Variants of a minibinder against a TNase-like domain-containing protein

The target is a TNase-like domain-containing protein.

Target sequence: MRNHPFHATICILALLGAVFTARQSVAAEQIAGPVAAELIRVIDGDTVLVSAMPWPDHHVKTYVRLRGIDAPELKSRCPAVRSAALEAQSILTELLKASPVVALTEISGDKYFGRVVAALTLADGSDPAAALLSAGLVNPYRGGRKKTATCS

Starting binder sequence: GNNIDLNLSDEELDEVIDETLDEFEEKIKGDEELRKPFDRKKMKKFFKKEYKSWKKRARKSGKVKAKTGAEAYRAYLQQYFKIYVFFVRQFRQ

All structures and outcomes here are computed predictions, with no binding measurements behind them.

1. How does Q79L/Y84V/F87L, in helix 4, compare with the starting binder? Prediction: It ranks worse, and the start remains the current lead. Originally, binder Q79 hydrogen-bonds to the backbone of target G33, Y84 rests against target W55, and F87 covers target V35, P54 and V60. The variant cannot be placed reliably on the target. Losing aromatic surface may matter, but no substitution is tested alone.

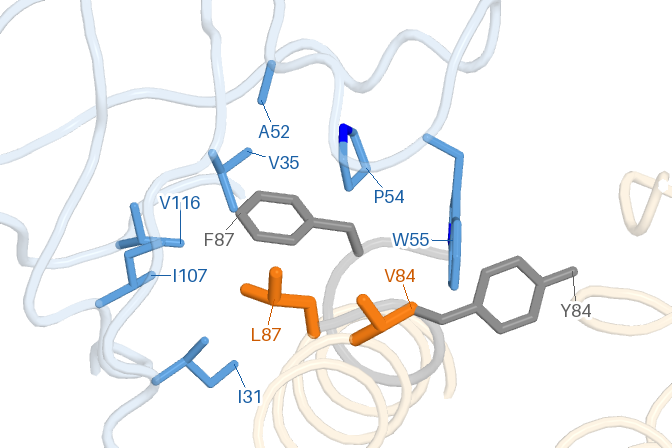
F87L and Y84V overlaid on the earlier pose near target V35, P54 and W55, with old side chains gray, new ones orange and target residues blue. The close-ups each come from a single predicted structure, whose polar contacts are dashed; the discussion ignores those that don't recur across predictions.

2. What does K82W/I83W/Y84L do to the design? Prediction: The modelled interface deteriorates. In the current lead, binder K82 grazes target I31, I83 sits against target I31, V35 and P54, and Y84 meets target W55. The new arrangement is uncertain, so crowding by tryptophan and loss of the ring at 84 are only possible explanations.

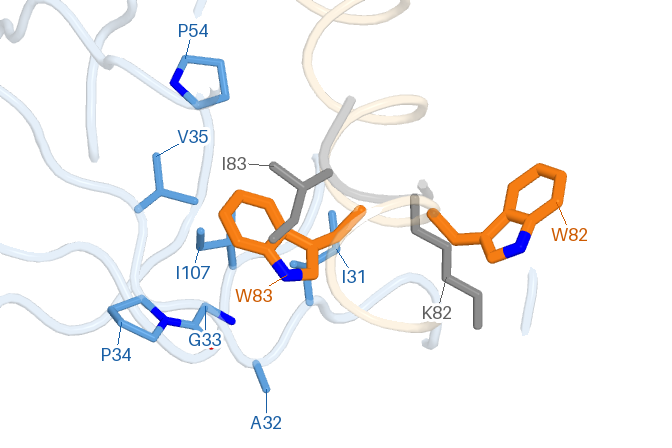
I83W and K82W overlaid on the earlier pose near target I31, V35 and P54.

3. What follows from F91V alone, late in helix 4? Prediction: The ranking is about the same, and the substitution is not kept. Valine touches target V60 as phenylalanine does, and binder Q79 gains contact with target G33. In this pose, a small nonpolar side chain seems sufficient at 91.

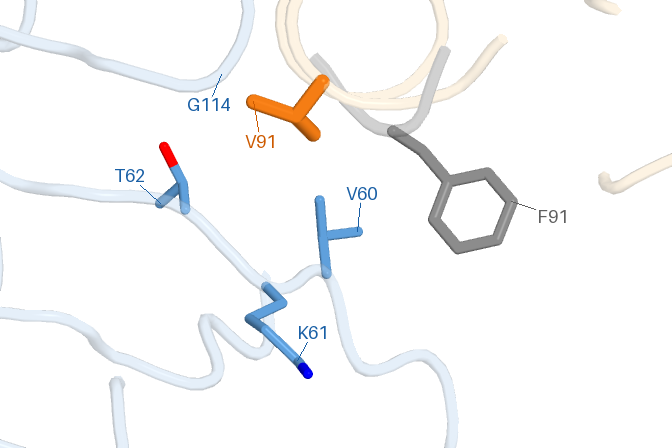
F91V near target V60 and T62, with the old binder overlaid on the new pose.

4. Where does F46M/E50K/F91E rank? Prediction: Roughly level with the current lead, which stays. In helix 3, binder M46 keeps target P56 and adds W55, while K50 gives up a faint contact with target P34. Binder E91 still meets target V60 and hydrogen-bonds to H58. Binder Q90 gains target V116, but binder M43 loses target W55, so gains and losses may cancel.

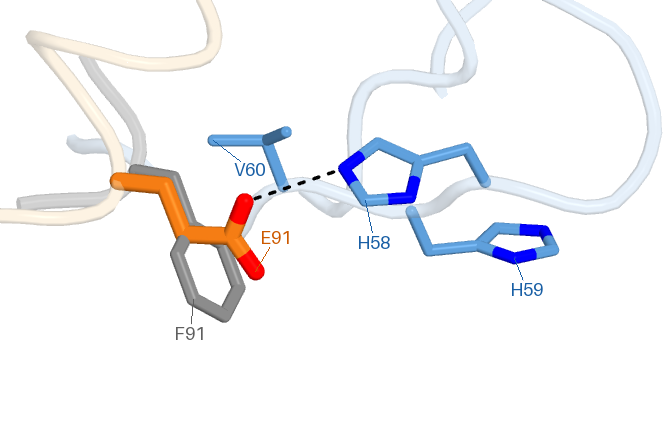
F91E near target H58 and V60, with the old binder overlaid on the new pose.

5. How does Y84F, which removes a hydroxyl from helix 4, fare? Prediction: It ranks better and becomes the current lead. Either ring lies against target W55, and binder K42 now also presses against its salt-bridge partner, target D57. This substitution is isolated, so the gain belongs to it. Plausibly, a wholly nonpolar ring suits the tryptophan's surroundings because a hydroxyl is costly to bury without a partner.

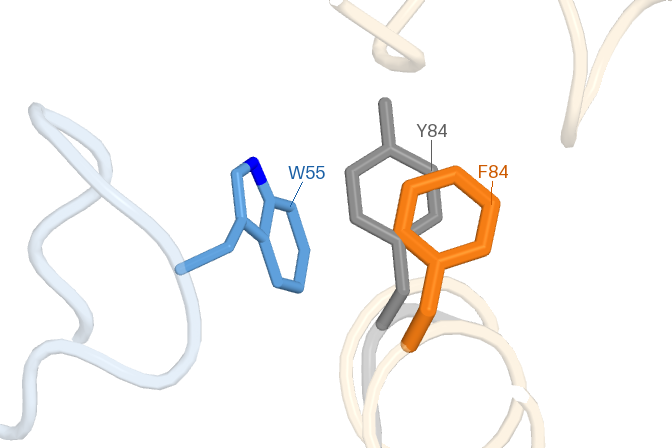
Y84F beside target W55.

6. What happens when M43A/F46Y/I83N is added? Prediction: Predicted affinity is far higher, and all three substitutions are carried forward. Binder A43 still touches target W55, and Y46 reaches target M53 as well as P56. Binder N83 keeps isoleucine's contacts with target I31, V35 and P54, while adding a hydrogen bond to the P34 backbone. The pose shifts: binder L21 and F24 meet target W55, and binder P37 meets target H58, although binder K42 and F86 lose some contacts. The new hydrogen bond and fuller enclosure of W55 may both help, but the credit cannot be divided.

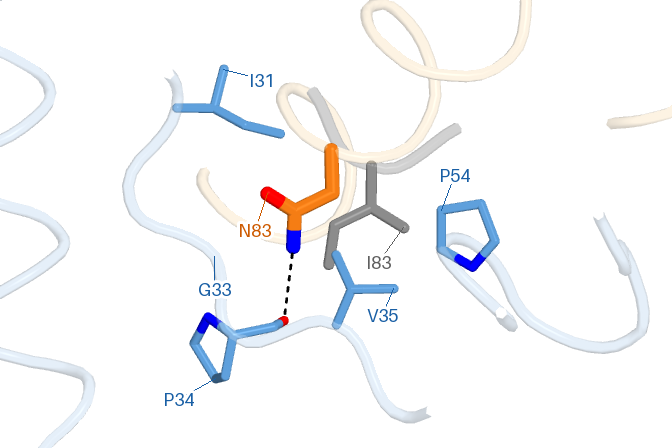
I83N near target I31, P34, V35 and P54, with the old binder overlaid on the new pose.

7. How does the calculation treat F38I/R57Q/F91V? Prediction: It is disfavored. In helix 2, binder I38 still touches target W55 but lacks F38's backbone hydrogen bond to it. Binder position 57 has no lasting contact either way. Binder F91 now spans target V60, T62, G114 and V116, whereas valine reaches only V60, so shrinking it may cost more than in round 3.

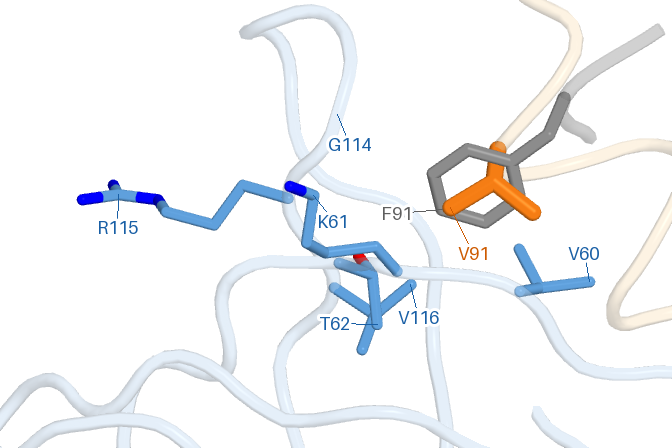
F91V near target V60, T62, G114 and V116.

8. What is the effect of P37K/N83Y/F91W? Prediction: The design ranks far worse. Binder K37 retains target H58, and W91 adds target R115 to the existing contacts. Binder Y83 hydrogen-bonds to the backbone of target G33 instead of P34, and binder F38 loses its backbone bond to target W55. The larger rings may disturb these hydrogen bonds even while touching more of the target.

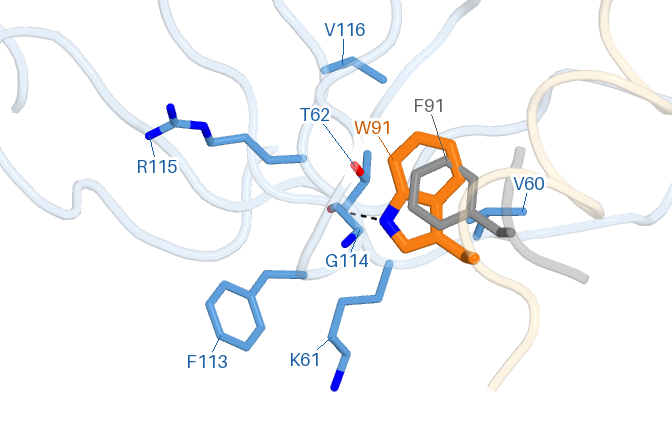
F91W near target V60, T62, R115 and V116.

9. How does F24I/K65M/N83E compare with the current lead? Prediction: Its predicted affinity is much lower. In helix 1, binder I24 only brushes target W55, which also loses its contacts with binder L21 and A43 and its bond with F38. Binder E83 leaves target V35 and P54 and bonds to the G33 backbone instead of P34. Binder loop position 65 has no stable contact before or after. A looser grip on W55 and a charge near nonpolar residues are both plausible costs.

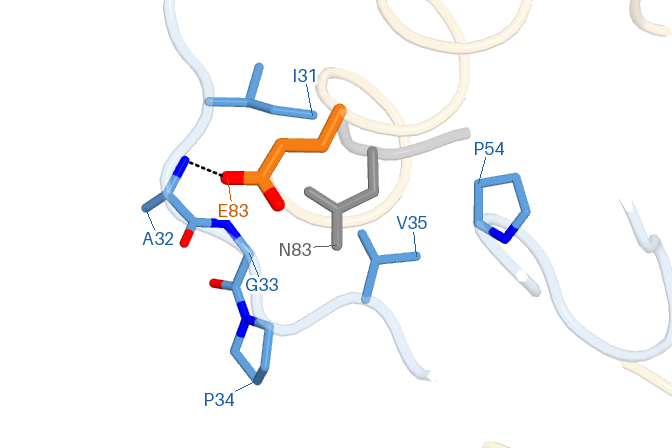
N83E near target I31, G33, P34 and V35.

10. What comes of F38A/F47Y/V88S? Prediction: The modelled interface deteriorates sharply. Binder A38 touches target D57, giving up both the ring contact and the backbone bond with target W55. Binder S88 loses valine's contact with target H58, while Y47 keeps phenylalanine's contacts with target W55 and P56. Reduced nonpolar cover over this target loop is a likely cause, though the added hydroxyl could also contribute.

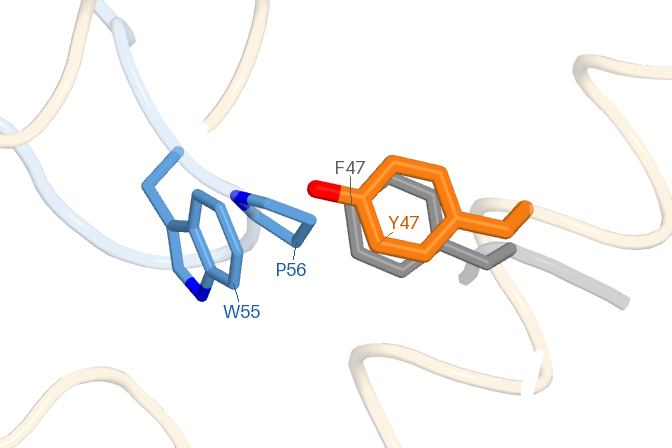
F47Y beside target W55 and P56.

11. Where does Y76F/F86Q/F87I, all in helix 4, place? Prediction: It ranks worse. Binder position 76 makes no lasting contact with either ring. Binder Q86 keeps target I31 but loses I107 and S108, and I87 trades target V60 and I107 for I31 and F113. The pose shifts, and binder F38 loses its bond to target W55. The rings at 86 and 87 may help hold the helix in place.

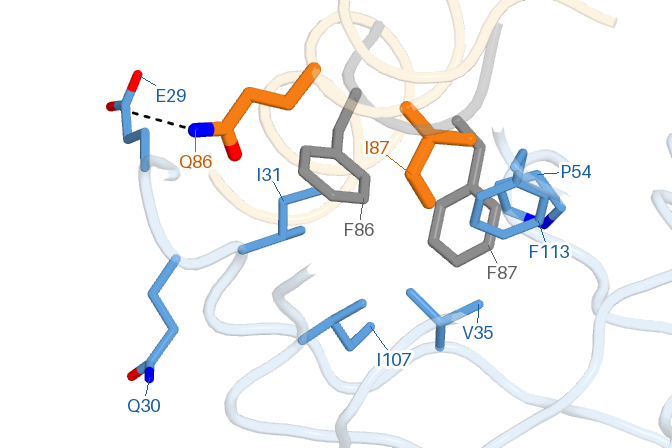
F87I and F86Q near target I31, V35, P54 and I107.

12. What does Y46E/F47L/E50I in helix 3 bring? Prediction: It is computed to be strongly unfavorable. Binder E46 loses target M53, and L47 loses target W55, although both still meet P56. Binder I50 only skims target P56, and the bond from binder F38 to target W55 disappears. This suggests that broad aromatic faces cover the loop better than these replacements.

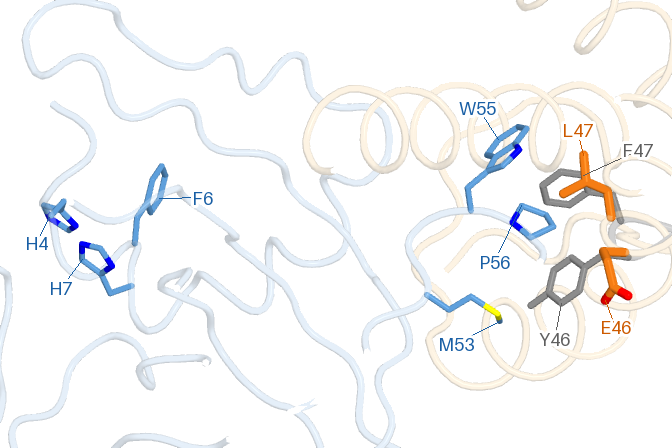
Y46E and F47L near target M53, W55 and P56.

13. How does E50F fare on its own? Prediction: Predicted affinity is lower. Binder E50 has no persistent target contact, and phenylalanine only grazes target M53. Binder Y46 gains target D57, and N83 gains target G33, so the contacts do not explain the decline. Leaving a nonpolar ring largely exposed to water is one possible cost.

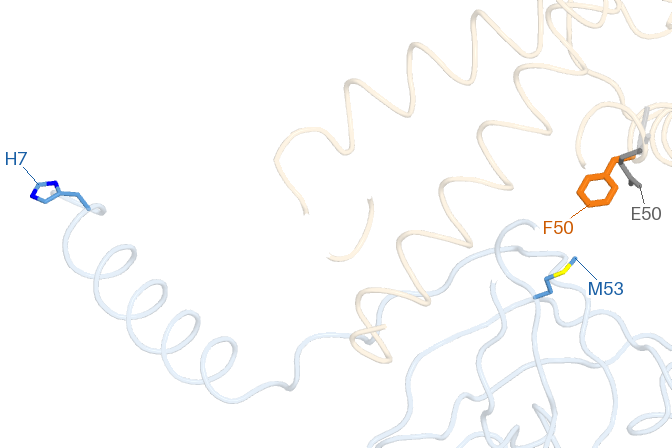
E50F near target H7 and M53.

14. What is the outcome of F38W/K65S/F91L? Prediction: The calculation strongly disfavors it. Binder W38 touches target W55 without the backbone hydrogen bond, and L91 keeps target V60, T62 and G114 but loses V116. Binder position 65 still makes no lasting contact, while Q90 gains target G109. As in round 7, positions 38 and 91 change together, so either could be responsible.

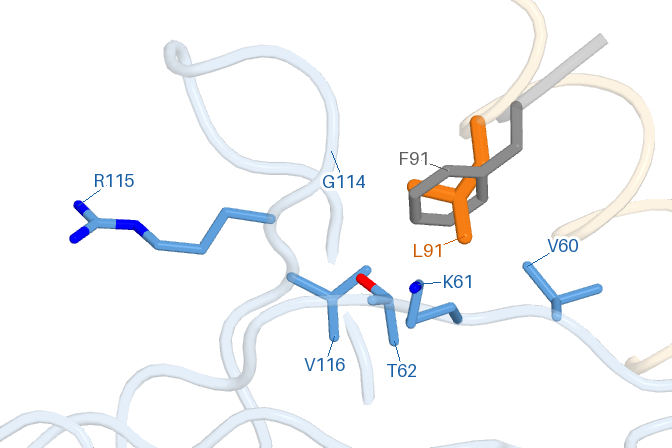
F91L near target V60, T62, G114 and V116.

15. What happens when Y80G removes a side chain from helix 4? Prediction: The ranking is essentially unchanged, and the current lead stays. Binder Y80 lies against target P54, W55 and P56, whereas glycine scarcely reaches P54 and W55. The ring apparently contributes little net benefit despite sitting in the interface.

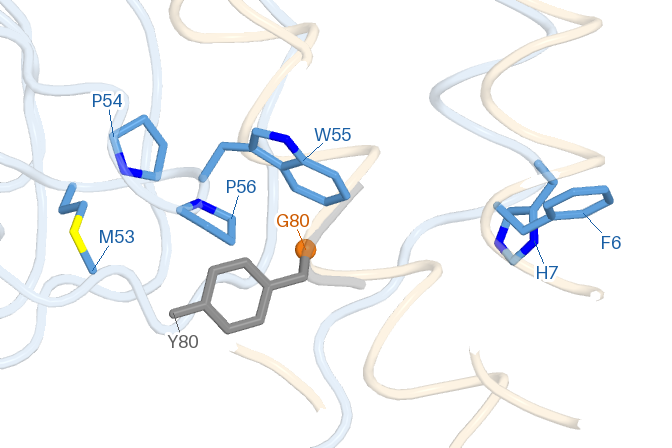
Y80G near target P54, W55 and P56.

16. How does P37K/Y80R/Q90L compare? Prediction: The modelled interface improves, and this becomes the current lead. Binder K37 keeps target H58, while R80 retains only target W55. Binder L90 settles against target G109, where glutamine merely brushes G109 and D110, and binder F86 gains target E29. Firmer nonpolar contact at 90 may help, but no substitution is isolated. P37K also appears in round 8, showing that a group's outcome need not reflect each member.

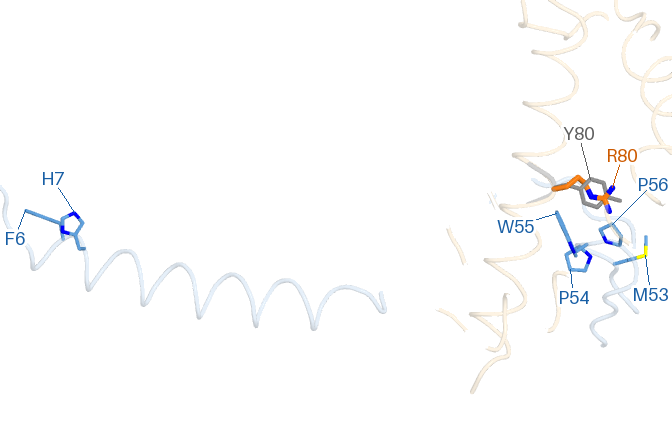
Y80R near target P54, W55 and P56.

17. What does F47I/F84S/L90F do? Prediction: It ranks far worse. In the current lead, binder F47 meets target W55 and P56, F84 meets target W55 and H58, and L90 meets target G109. No dependable arrangement emerges for the variant, so its contacts are unknown. Removing aromatic rings from around W55 is a reasonable suspect.

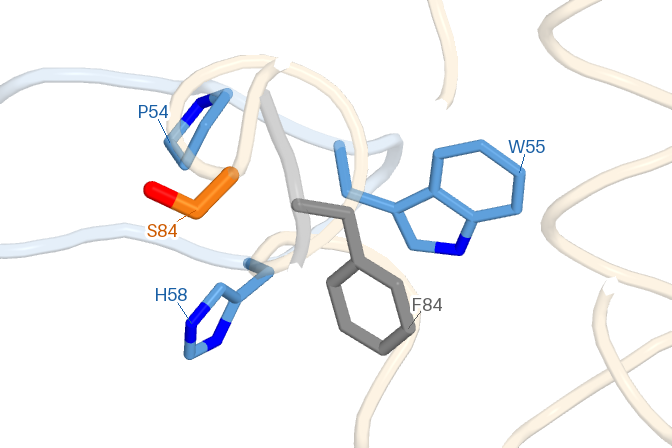
F84S overlaid on the earlier pose near target P54, W55 and H58.

18. How does the design respond to N83D/F84L/F87I? Prediction: Its predicted affinity is far lower, and its placement is uncertain. Aspartate puts a charge near target I31, V35 and P54, and lacks the amide donor that binder N83 may offer the target P34 backbone. The other substitutions remove rings that meet target W55 and H58 (binder F84) and target V35, P54, V60 and I107 (binder F87). Any of these changes could contribute.

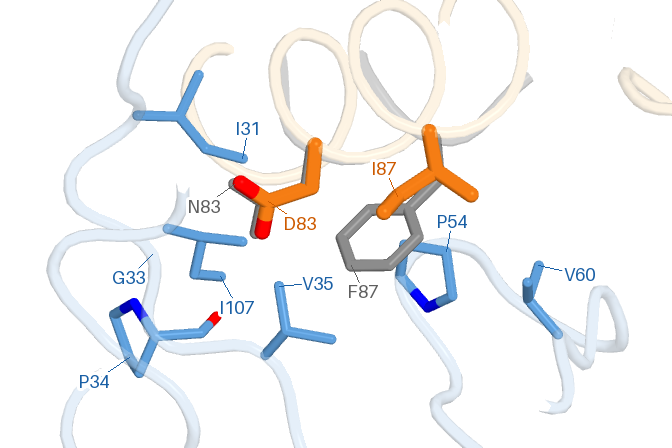
N83D and F87I overlaid on the earlier pose near target P34, V35, P54 and V60.

The best design overall comes from round 16. It carries P37K/M43A/F46Y/Y80R/I83N/Y84F/Q90L and ranks far better than the start, with a confidently predicted interface.

Final binder sequence: GNNIDLNLSDEELDEVIDETLDEFEEKIKGDEELRKKFDRKKAKKYFKKEYKSWKKRARKSGKVKAKTGAEAYRAYLQQRFKNFVFFVRLFRQ

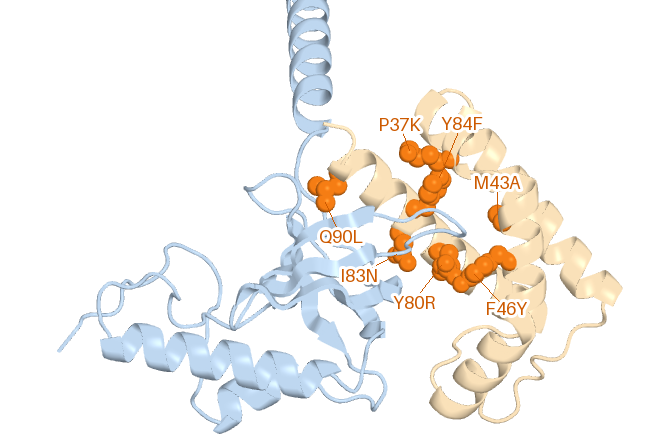
The whole final complex, with the target pale blue, the binder pale orange and side chains that differ from the start as orange spheres.

The predictions favor a binder that surrounds target W55 and its loop with largely nonpolar side chains: L21, F24, F38, A43, Y46, F47, F81 and F84. Phenylalanine is preferred to tyrosine at 84, and the backbone bond from binder F38 to target W55 is missing in many lower-ranked variants. Binder K42 adds a salt bridge to target D57.

Along helix 4, the favored designs have a compact, neutral asparagine at 83 that bonds to the target P34 backbone. Phenylalanines at 86, 87 and 91 cover the nonpolar surface formed by target I31, V35, V60, I107 and V116. Binder position 80 is tolerant, and leucine is accommodated at 90.

The predictions disfavor bulky or acidic residues at binder position 83, phenylalanine at 50, replacement of F38, and loss of the rings at 24, 47, 84, 86 and 87. Losing the rings at 46 and 91 accompanies a decline only in the pose adopted from round 6 onward. Most of these preferences are inferred from substitutions made in groups.